Target, 4-alpha-L-fucosyltransferase from Enterobacteriaceae: MESLNTLHVVPDDKFSNMVHRDFERFGINNKYICFENPDNFNYIKGWKPDTIKKNDLNIYIKAHDISIVIFHSLLDKFILTKLPRDLVVVWCGWGYDYYSYFLSKYYPHGMILNHTKSVFNDSKKKKNITIMELLKGGYRVARRKFLNKIYPPRRITTYIDYFVPVISTEFSLIRDANPWFSCEFLSWSYGTLEEDYNTCSHEIFHSCNILVGNSATPENNHIEAFEFIQSNIDWQFRKIYCPLSYGDLAYAKKIKDIGVAFFGENFIPLMTFLDKKEYNEILSSCELLIFNHIRQQALGNIIAGLAMEKFILLNKKNPLCMWLDENNISYLTLDQNINVKTLSTIDKVSNKAEITKIWSISAIAEKTRKLVEITHNAAMRKK

Starting design, a 63-residue minibinder: DFEGMTPEEQMRYFLRHFLGMDDDFIDDFVPVFDEDDMRRFLDEYAENGDDPEKLLDFFDEFF

A model of the two together, with the target as the first chain:
Amino acid sequence: MESLNTLHVVPDDKFSNMVHRDFERFGINNKYICFENPDNFNYIKGWKPDTIKKNDLNIYIKAHDISIVIFHSLLDKFILTKLPRDLVVVWCGWGYDYYSYFLSKYYPHGMILNHTKSVFNDSKKKKNITIMELLKGGYRVARRKFLNKIYPPRRITTYIDYFVPVISTEFSLIRDANPWFSCEFLSWSYGTLEEDYNTCSHEIFHSCNILVGNSATPENNHIEAFEFIQSNIDWQFRKIYCPLSYGDLAYAKKIKDIGVAFFGENFIPLMTFLDKKEYNEILSSCELLIFNHIRQQALGNIIAGLAMEKFILLNKKNPLCMWLDENNISYLTLDQNINVKTLSTIDKVSNKAEITKIWSISAIAEKTRKLVEITHNAAMRKK
Amino acid sequence: DFEGMTPEEQMRYFLRHFLGMDDDFIDDFVPVFDEDDMRRFLDEYAENGDDPEKLLDFFDEFF
Repeated sequence: MESLNTLHVVPDDKFSNMVHRDFERFGINNKYICFENPDNFNYIKGWKPDTIKKNDLNIYIKAHDISIVIFHSLLDKFILTKLPRDLVVVWCGWGYDYYSYFLSKYYPHGMILNHTKSVFNDSKKKKNITIMELLKGGYRVARRKFLNKIYPPRRITTYIDYFVPVISTEFSLIRDANPWFSCEFLSWSYGTLEEDYNTCSHEIFHSCNILVGNSATPENNHIEAFEFIQSNIDWQFRKIYCPLSYGDLAYAKKIKDIGVAFFGENFIPLMTFLDKKEYNEILSSCELLIFNHIRQQALGNIIAGLAMEKFILLNKKNPLCMWLDENNISYLTLDQNINVKTLSTIDKVSNKAEITKIWSISAIAEKTRKLVEITHNAAMRKK
Repeated sequence: DFEGMTPEEQMRYFLRHFLGMDDDFIDDFVPVFDEDDMRRFLDEYAENGDDPEKLLDFFDEFF
């Protein structure tokens, strides 16, 4: 009986550790590569992918008898055009790699709201760029324009057998926006509640604080979120935690100063990396988790918050709202006053039960088993 | 069309015609490549001149 080999293409990211863990549970036929070749990985820990150049991908595929390739996020989509045609190709999307590519018609003004956009634009005015960086940027723009004429999205998707969105409802959005979209849906998800999103068995503690945003990126729409808090929440007795340790440092400094201007000593900017224990203590102290993204983001924080019976507050334009509705998970939107009456509409116990069912270790293991089965069957049919 | 062109002239033609770069950018871009790089570009062009996608592989090594 012939063994089939699966290649995982992973970036240096904490999700890559989840990939290695979850797929290694199903056998020894997995290979892992990274196109980055740092002296030390920043996020990959306890294991190491093979590091190769993009131009060596086809040599690697042949040398290791690869039948299935899974891209964990995919920014350089033109790499697909160079692959052997007899491969099963899976794209596990992370959001940033497919929102502008497939969903831009839903964002005619972009994904950053006006007041936050103004702050972000101001933070960029002092950036120094070397001559080599300018040449690299110019080449990449010219290359993309040239290849897009040959390989528009309609043609690129013909190289992909299966697409895995972050949430299942995004697949319908992609097909509605792109009637030519030919990829088949696969359901798979990064991480488990018990192992990654902090957990089973915690007692719920009294909490009154606010968490706003998840990173120092302008898609958090921090300014509009601060305006909402100031106008619609009794914030004066609460600490307002704002994670700003990951992303754009110049932007983070602007948001820190503006948050202090809005809330004074109540505003607690988290400017340095916190380990999982420290972050979970802050999250546990919060009552309200506020994420003002208008595209799908912050899902890990949302999963953890729901499991801790926290109130989730979202922008109503966020596609996560549709997914939460379909899963009978209740949340509030950033277009209403937040008080005892509005909070009482939320069933936190039911929310915890639903997210635990969806993201349990056993639920994710079943998704992984199905993905392996489907991709292996598809690869056998191509042989 | 390329008969009698130097490797540099062929590279400039490709950058202008297929990639749509302007002359000022090309003048800054071409000096990145040394004589060995130009010889490799000439060899790539001779082998793959009717496939501009493969000529991008040469530039992708640098960027």

The site is mostly helical. The target presents nonpolar and aromatic side chains, including M132, L135, Y139, A142 and F146, alongside the positively charged K82, K136 and R143. The binder meets them with helices 1, 2 and 4 and its loops. All structures and binding changes here are computed, not measured. Each variant is built on and compared with the template, the best design so far.

## Variant 1: F29L/F63Q

Binder F29, in helix 2, rests on target L135 and Y139, while the terminal F63 lies against target K136 and Y139. Versus the template, F29L/F63Q is predicted to bind far worse. No reliable pose emerges, and the starting design stays. Both swaps remove a ring from target Y139, which may leave it poorly covered.

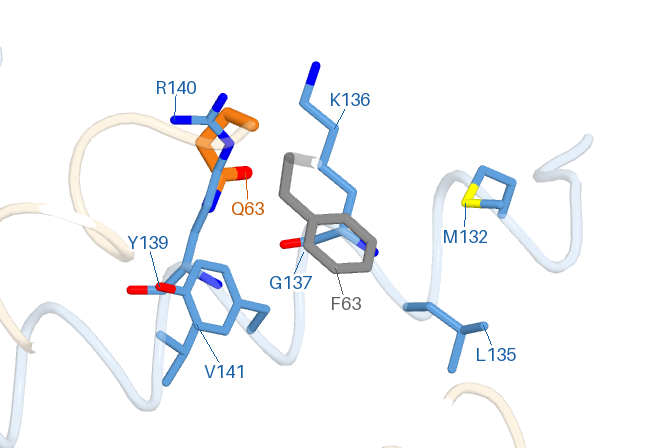
F63Q overlaid on the template's pose near target M132, L135, K136 and Y139, with the old side chain gray, the new one orange and the target blue. Dashes in these pictures mark polar contacts in a single prediction; the description keeps to bonds found in a majority of the models.

## Variant 2: M21F/D51R

Both binder positions are in loops: M21 touches target Y139 and A142, and D51 has no stable contact. Looking at M21F/D51R, the predicted binding verdict is favorable, and this becomes the template.

The new F21 lies on target G138 and A142, whose small size plausibly leaves room for a flat ring. Binder L19 also reaches target A142, while binder E53 loses its packing and hydrogen bond with target Y151. R51 makes no lasting contact, but its contribution cannot be excluded.

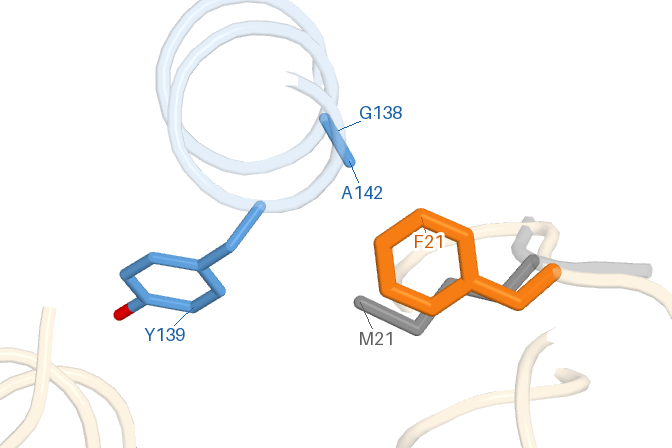
M21F beside target G138, Y139 and A142.

## Variant 3: L19Q/F21W/D57Y/F59Q

Binder L19, in helix 1, contacts target Y139, A142 and F146, and F21 covers target G138 and A142. In helix 4, D57 forms a salt bridge with target K82 and F59 leans on target Y139. There is reason to expect that these swaps make binding much weaker. The model cannot place the binder with confidence. Polar glutamines in nonpolar contacts, a bulkier ring and the lost charge pair could all contribute.

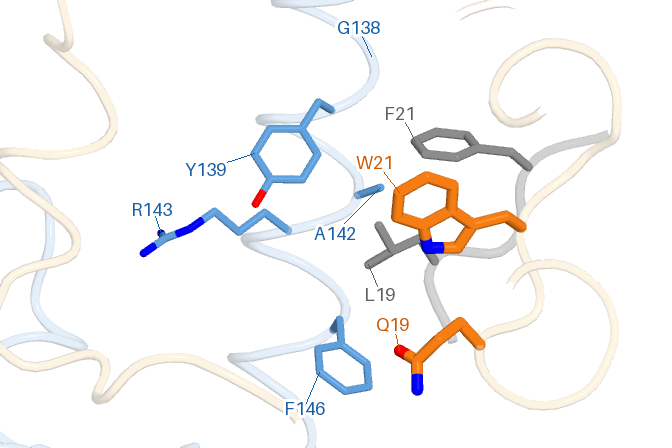
L19Q and F21W on the template's pose, near target G138, Y139, A142 and F146.

## Variant 4: D28I/P52F/E53V/F62E

Binder P52 and E53, early in helix 4, touch target F146 and I150 respectively. D28 only grazes target L135, as F62 does target K136. For this variant, predicted binding is much lower, with no dependable pose. Replacing the compact, rigid proline with a large ring may disturb the helix start where it meets target F146.

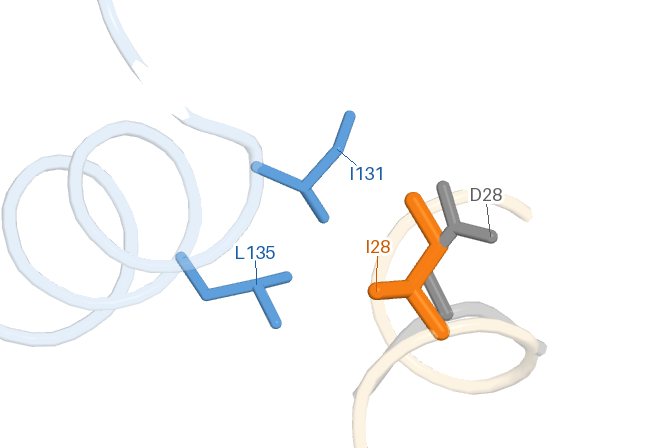
D28I overlaid on the template's pose beside target I131 and L135.

## Variant 5: F18A/F62L/F63M

Binder F18, in helix 1, sits against target F146, and F62 skims target K136. F63 now spans target M132, L135, K136 and Y139, with a backbone hydrogen bond to target R140. F18A/F62L/F63M is a large predicted loss for binding, and its placement is uncertain. Alanine probably cannot reach target F146, and flexible methionine may replace the broad face of binder F63 poorly.

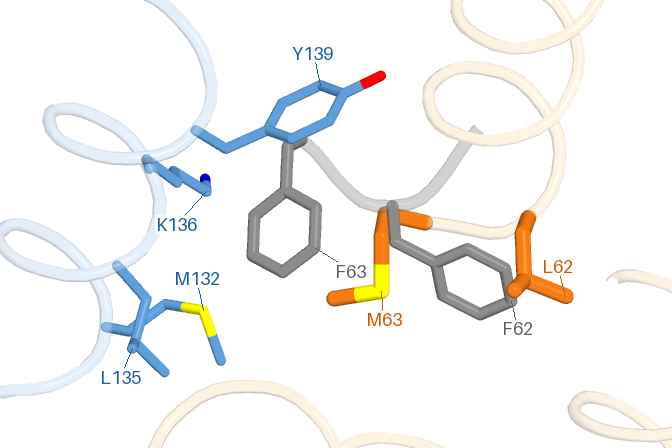
F63M and F62L on the template's pose, near target M132, L135, K136 and Y139.

## Variant 6: F25Y/F59E

Binder F25, in helix 2, contacts target L135 and G138, and F59 contacts target Y139. Versus the template, F25Y/F59E is predicted to bind far worse, without a trustworthy pose. Putting a charge where a ring met target Y139 is a likely cost, though the added hydroxyl at binder position 25 may also fit badly.

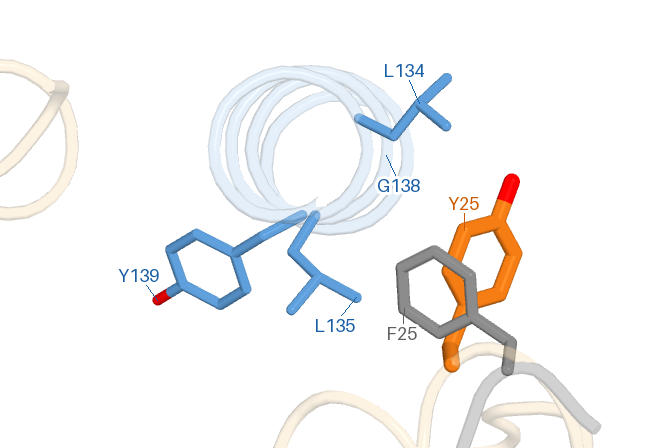
F25Y overlaid on the template's pose near target L134, L135, G138 and Y139.

## Variant 7: L19A/E53A/F63Y

Binder L19 lies among target Y139, A142 and F146, E53 touches target I150, and F63 covers target M132, L135, K136 and Y139. Looking at these swaps, the computed binding verdict is strongly unfavorable. No convincing complex forms. Shortening L19 could open a gap mid-interface, so the result says little about the milder F63Y.

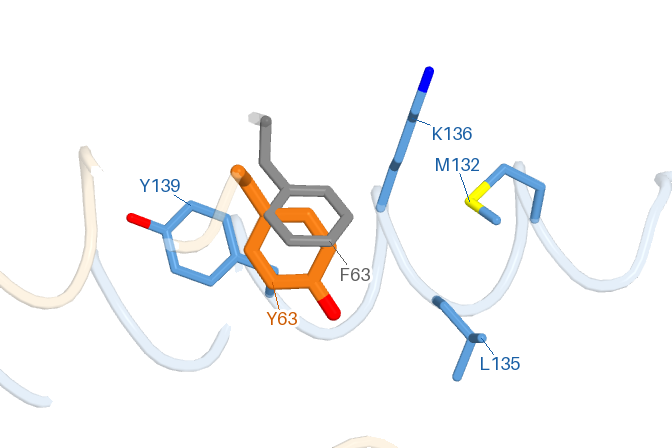
F63Y with target M132, L135, K136 and Y139.

## Variant 8: Q10L/F18Y/D28K/F29M

Binder Q10, in helix 1, has no persistent target contact. F18 rests on target F146, D28 brushes target L135, and F29 meets target L135 and Y139. There is reason to expect that this set makes binding stronger, and it becomes the template.

Y18 keeps the contact with target F146, and M29 keeps target Y139 but loses L135. K28 still only brushes target L135, and L10 stays clear. These contacts do not explain the gain, though they show that position 29 can do without a ring.

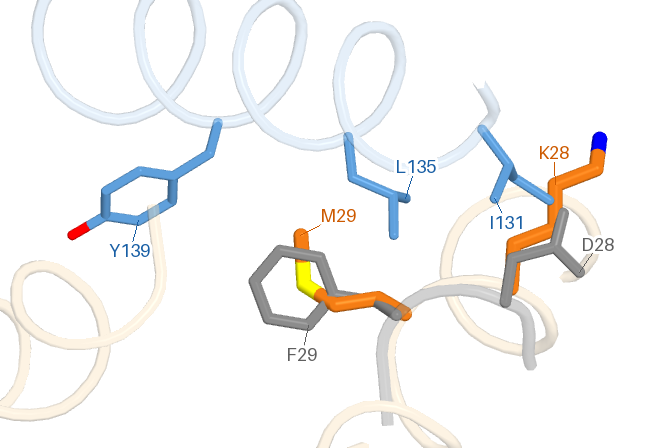
F29M and D28K near target I131, L135 and Y139.

## Variant 9: D1S/E44L

Neither binder D1, at the N-terminus, nor E44, in helix 3, makes steady contact with the target. For D1S/E44L, predicted binding is about the same, and the template is unchanged. S1 and L44 also stay off the interface, which probably explains why removing these charges matters little.

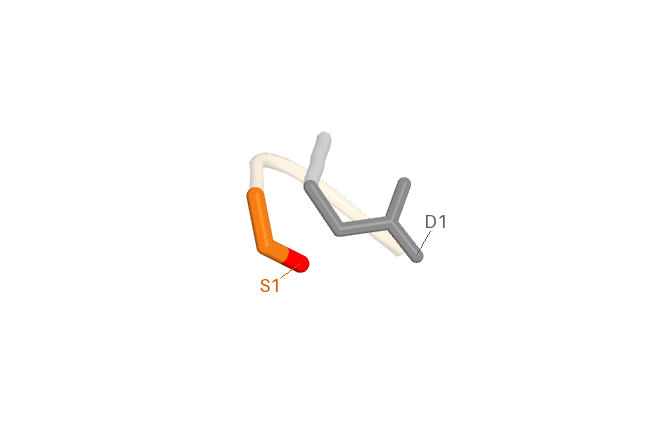
D1S, with no target residue near enough to draw.

## Variant 10: L19M/M29V/P52I/D60L

Binder L19 touches target Y139, A142 and F146, M29 touches target Y139, and P52 touches target F146. D60, in helix 4, hydrogen-bonds to target Y139 and both packs and forms a salt bridge with target R143. The combination is a large predicted loss for binding, leaving no credible pose. Leucine can make neither of D60's polar interactions, and valine is shorter and less suited to a helix than methionine; either could matter.

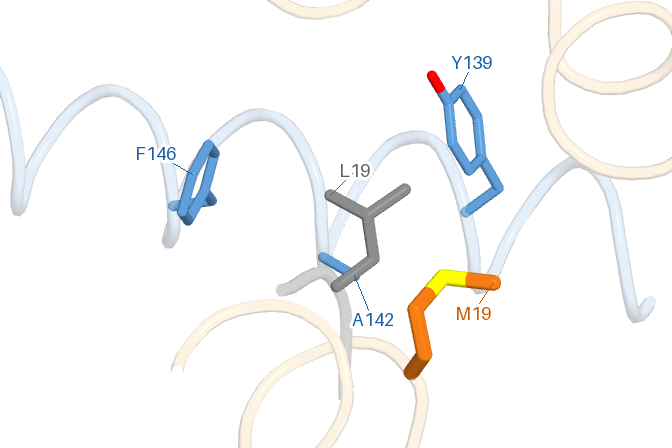
L19M among target Y139, A142 and F146.

## Variant 11: K28V/D60V/F63I

Binder K28 lightly touches target L135, D60 pairs with target Y139 and R143, and F63 lies across target M132, L135, K136 and Y139. Versus the template, this variant is predicted to bind far worse. Its pose is unresolved. Losing the carboxylate and the terminal ring together probably loosens this end of the binder, and extra nonpolar side chains do not appear to compensate.

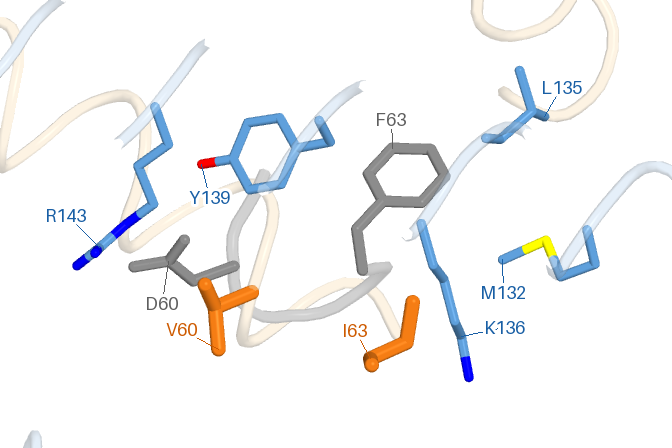
F63I and D60V on the template's pose, near target M132, L135, K136, Y139 and R143.

## Variant 12: L19M/F21H/L56G/F63M

Binder L56, in helix 4, contacts target F146 and L147, and its backbone hydrogen-bonds to target Y139. L19 and F63 also meet target Y139, while F21 covers target G138 and A142. Looking at these swaps, the predicted binding verdict is heavily unfavorable, with no secure placement. Glycine removes the leucine's packing and may destabilize the helix, and histidine brings polarity to a nonpolar patch.

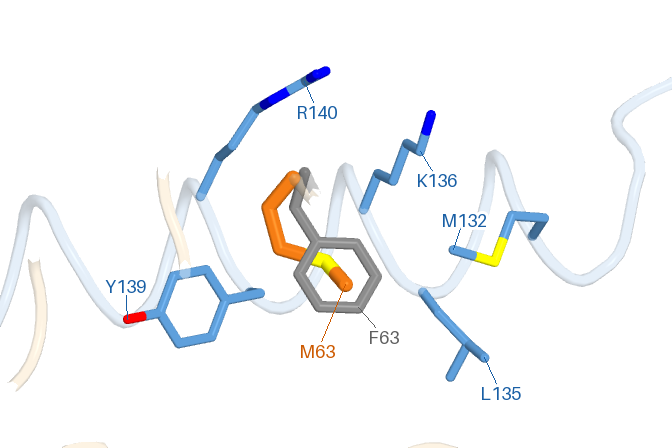
F63M near target M132, L135, K136, Y139 and R140.

## Variant 13: F25T/M38L/K54L

Binder F25 rests on target L135 and G138. M38, in helix 3, and K54, in helix 4, have no regular target contact. There is reason to expect that F25T/M38L/K54L makes binding stronger, and it becomes the template.

T25 only grazes target L135, but binder K28 and M29 now pack against that residue. L54 lightly touches target F78 and K82, L38 stays clear, and binder R51 gains a hydrogen bond to target Y151. The smaller threonine may let helix 2 settle differently, and removing a positive charge near target K82 may help. No swap is tested alone.

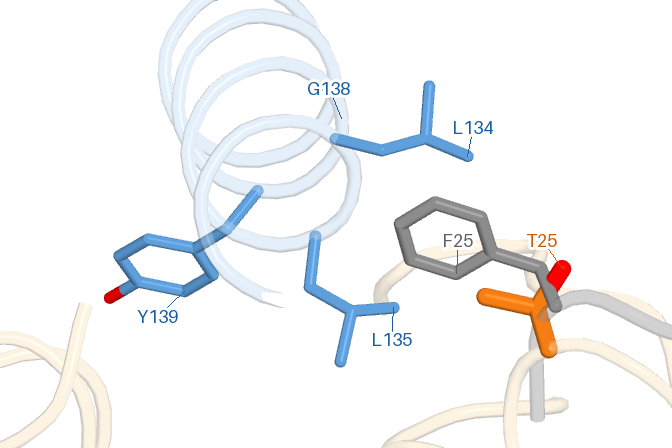
F25T near target L134, L135, G138 and Y139.

## Variant 14: L19G/F21Y/L56A/F63Q

Binder L56 now contacts target Y139, R143, F146 and L147. L19 meets target Y139, A142 and F146, F21 meets target G138 and A142, and F63 meets target M132, L135, K136 and Y139. For this variant, computed binding is much lower, and no reliable complex results. Trimming both leucines and making the terminal residue polar likely strips much of the cover from target Y139 and F146.

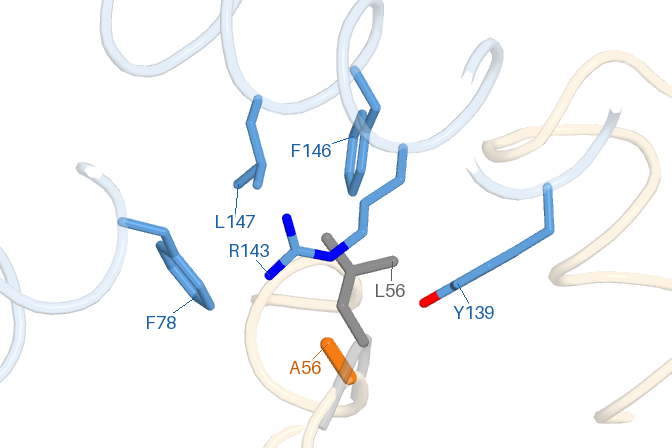
L56A overlaid on the template's pose among target F78, Y139, R143, F146 and L147.

## Variant 15: L54V/L56S/F59L/D60E

All these swaps fall in binder helix 4. L54 skims target F78 and K82, L56 packs among target Y139, R143, F146 and L147, F59 leans on target Y139, and D60 bonds to target Y139 and R143. The set is a large predicted loss for binding, again without a well-defined pose. Small, polar serine is a poor substitute for a packed leucine. Glutamate keeps the charge of D60, but its extra length may misplace it.

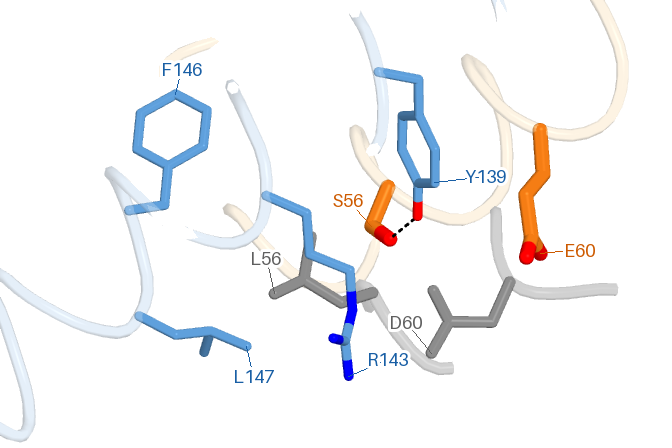
L56S and D60E near target Y139, R143, F146 and L147.

## The best design and what the target wants

The best design is variant 13, which also carries the swaps of variants 2 and 8: DFEGMTPEELMRYFLRHYLGFDDDTIDKMVPVFDEDDLRRFLDEYAENGDRPELLLDFFDEFF

It differs from the start by Q10L/F18Y/M21F/F25T/D28K/F29M/M38L/D51R/K54L. It is predicted to bind far better than the start, with a confidently modelled interface.

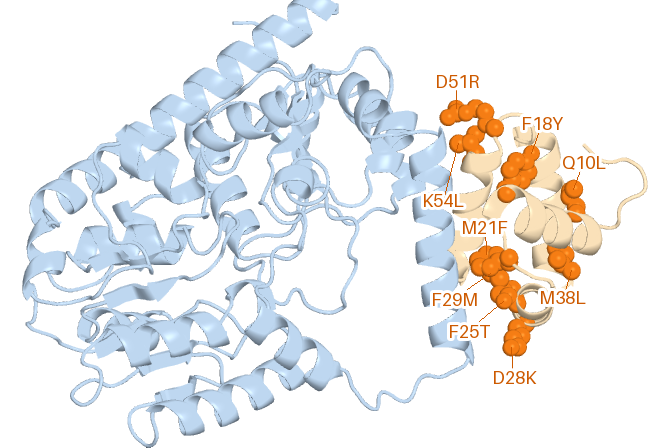
The whole final complex, with the target pale blue, the binder pale orange and side chains that differ from the start as orange spheres.

The predictions favor close nonpolar packing around target Y139 and F146, supplied by binder L19, L56, F59 and F63, with P52 and an aromatic residue at position 18 against target F146. They also favor binder F21 over the small target G138 and A142. Helix 2 needs no ring at 25 or 29: with T25, the long side chains of binder K28 and M29 cover target L135, and K28 reaches target I131.

Polar partners complete the modelled interface. Binder D60 pairs with target Y139 and R143, binder D57 with target K82, and binder R51 and E53 hydrogen-bond to target Y151.

The predictions argue against shrinking the central leucines, putting polar residues at binder positions 19, 56, 59 or 63, and trading the carboxylates at 57 or 60 for uncharged side chains. Every variant altering L19, L56, F59, D60 or F63 is predicted to bind far worse, even when that swap is conservative. Each carries other swaps too, so the case for keeping this group is firmer than the case for any one member.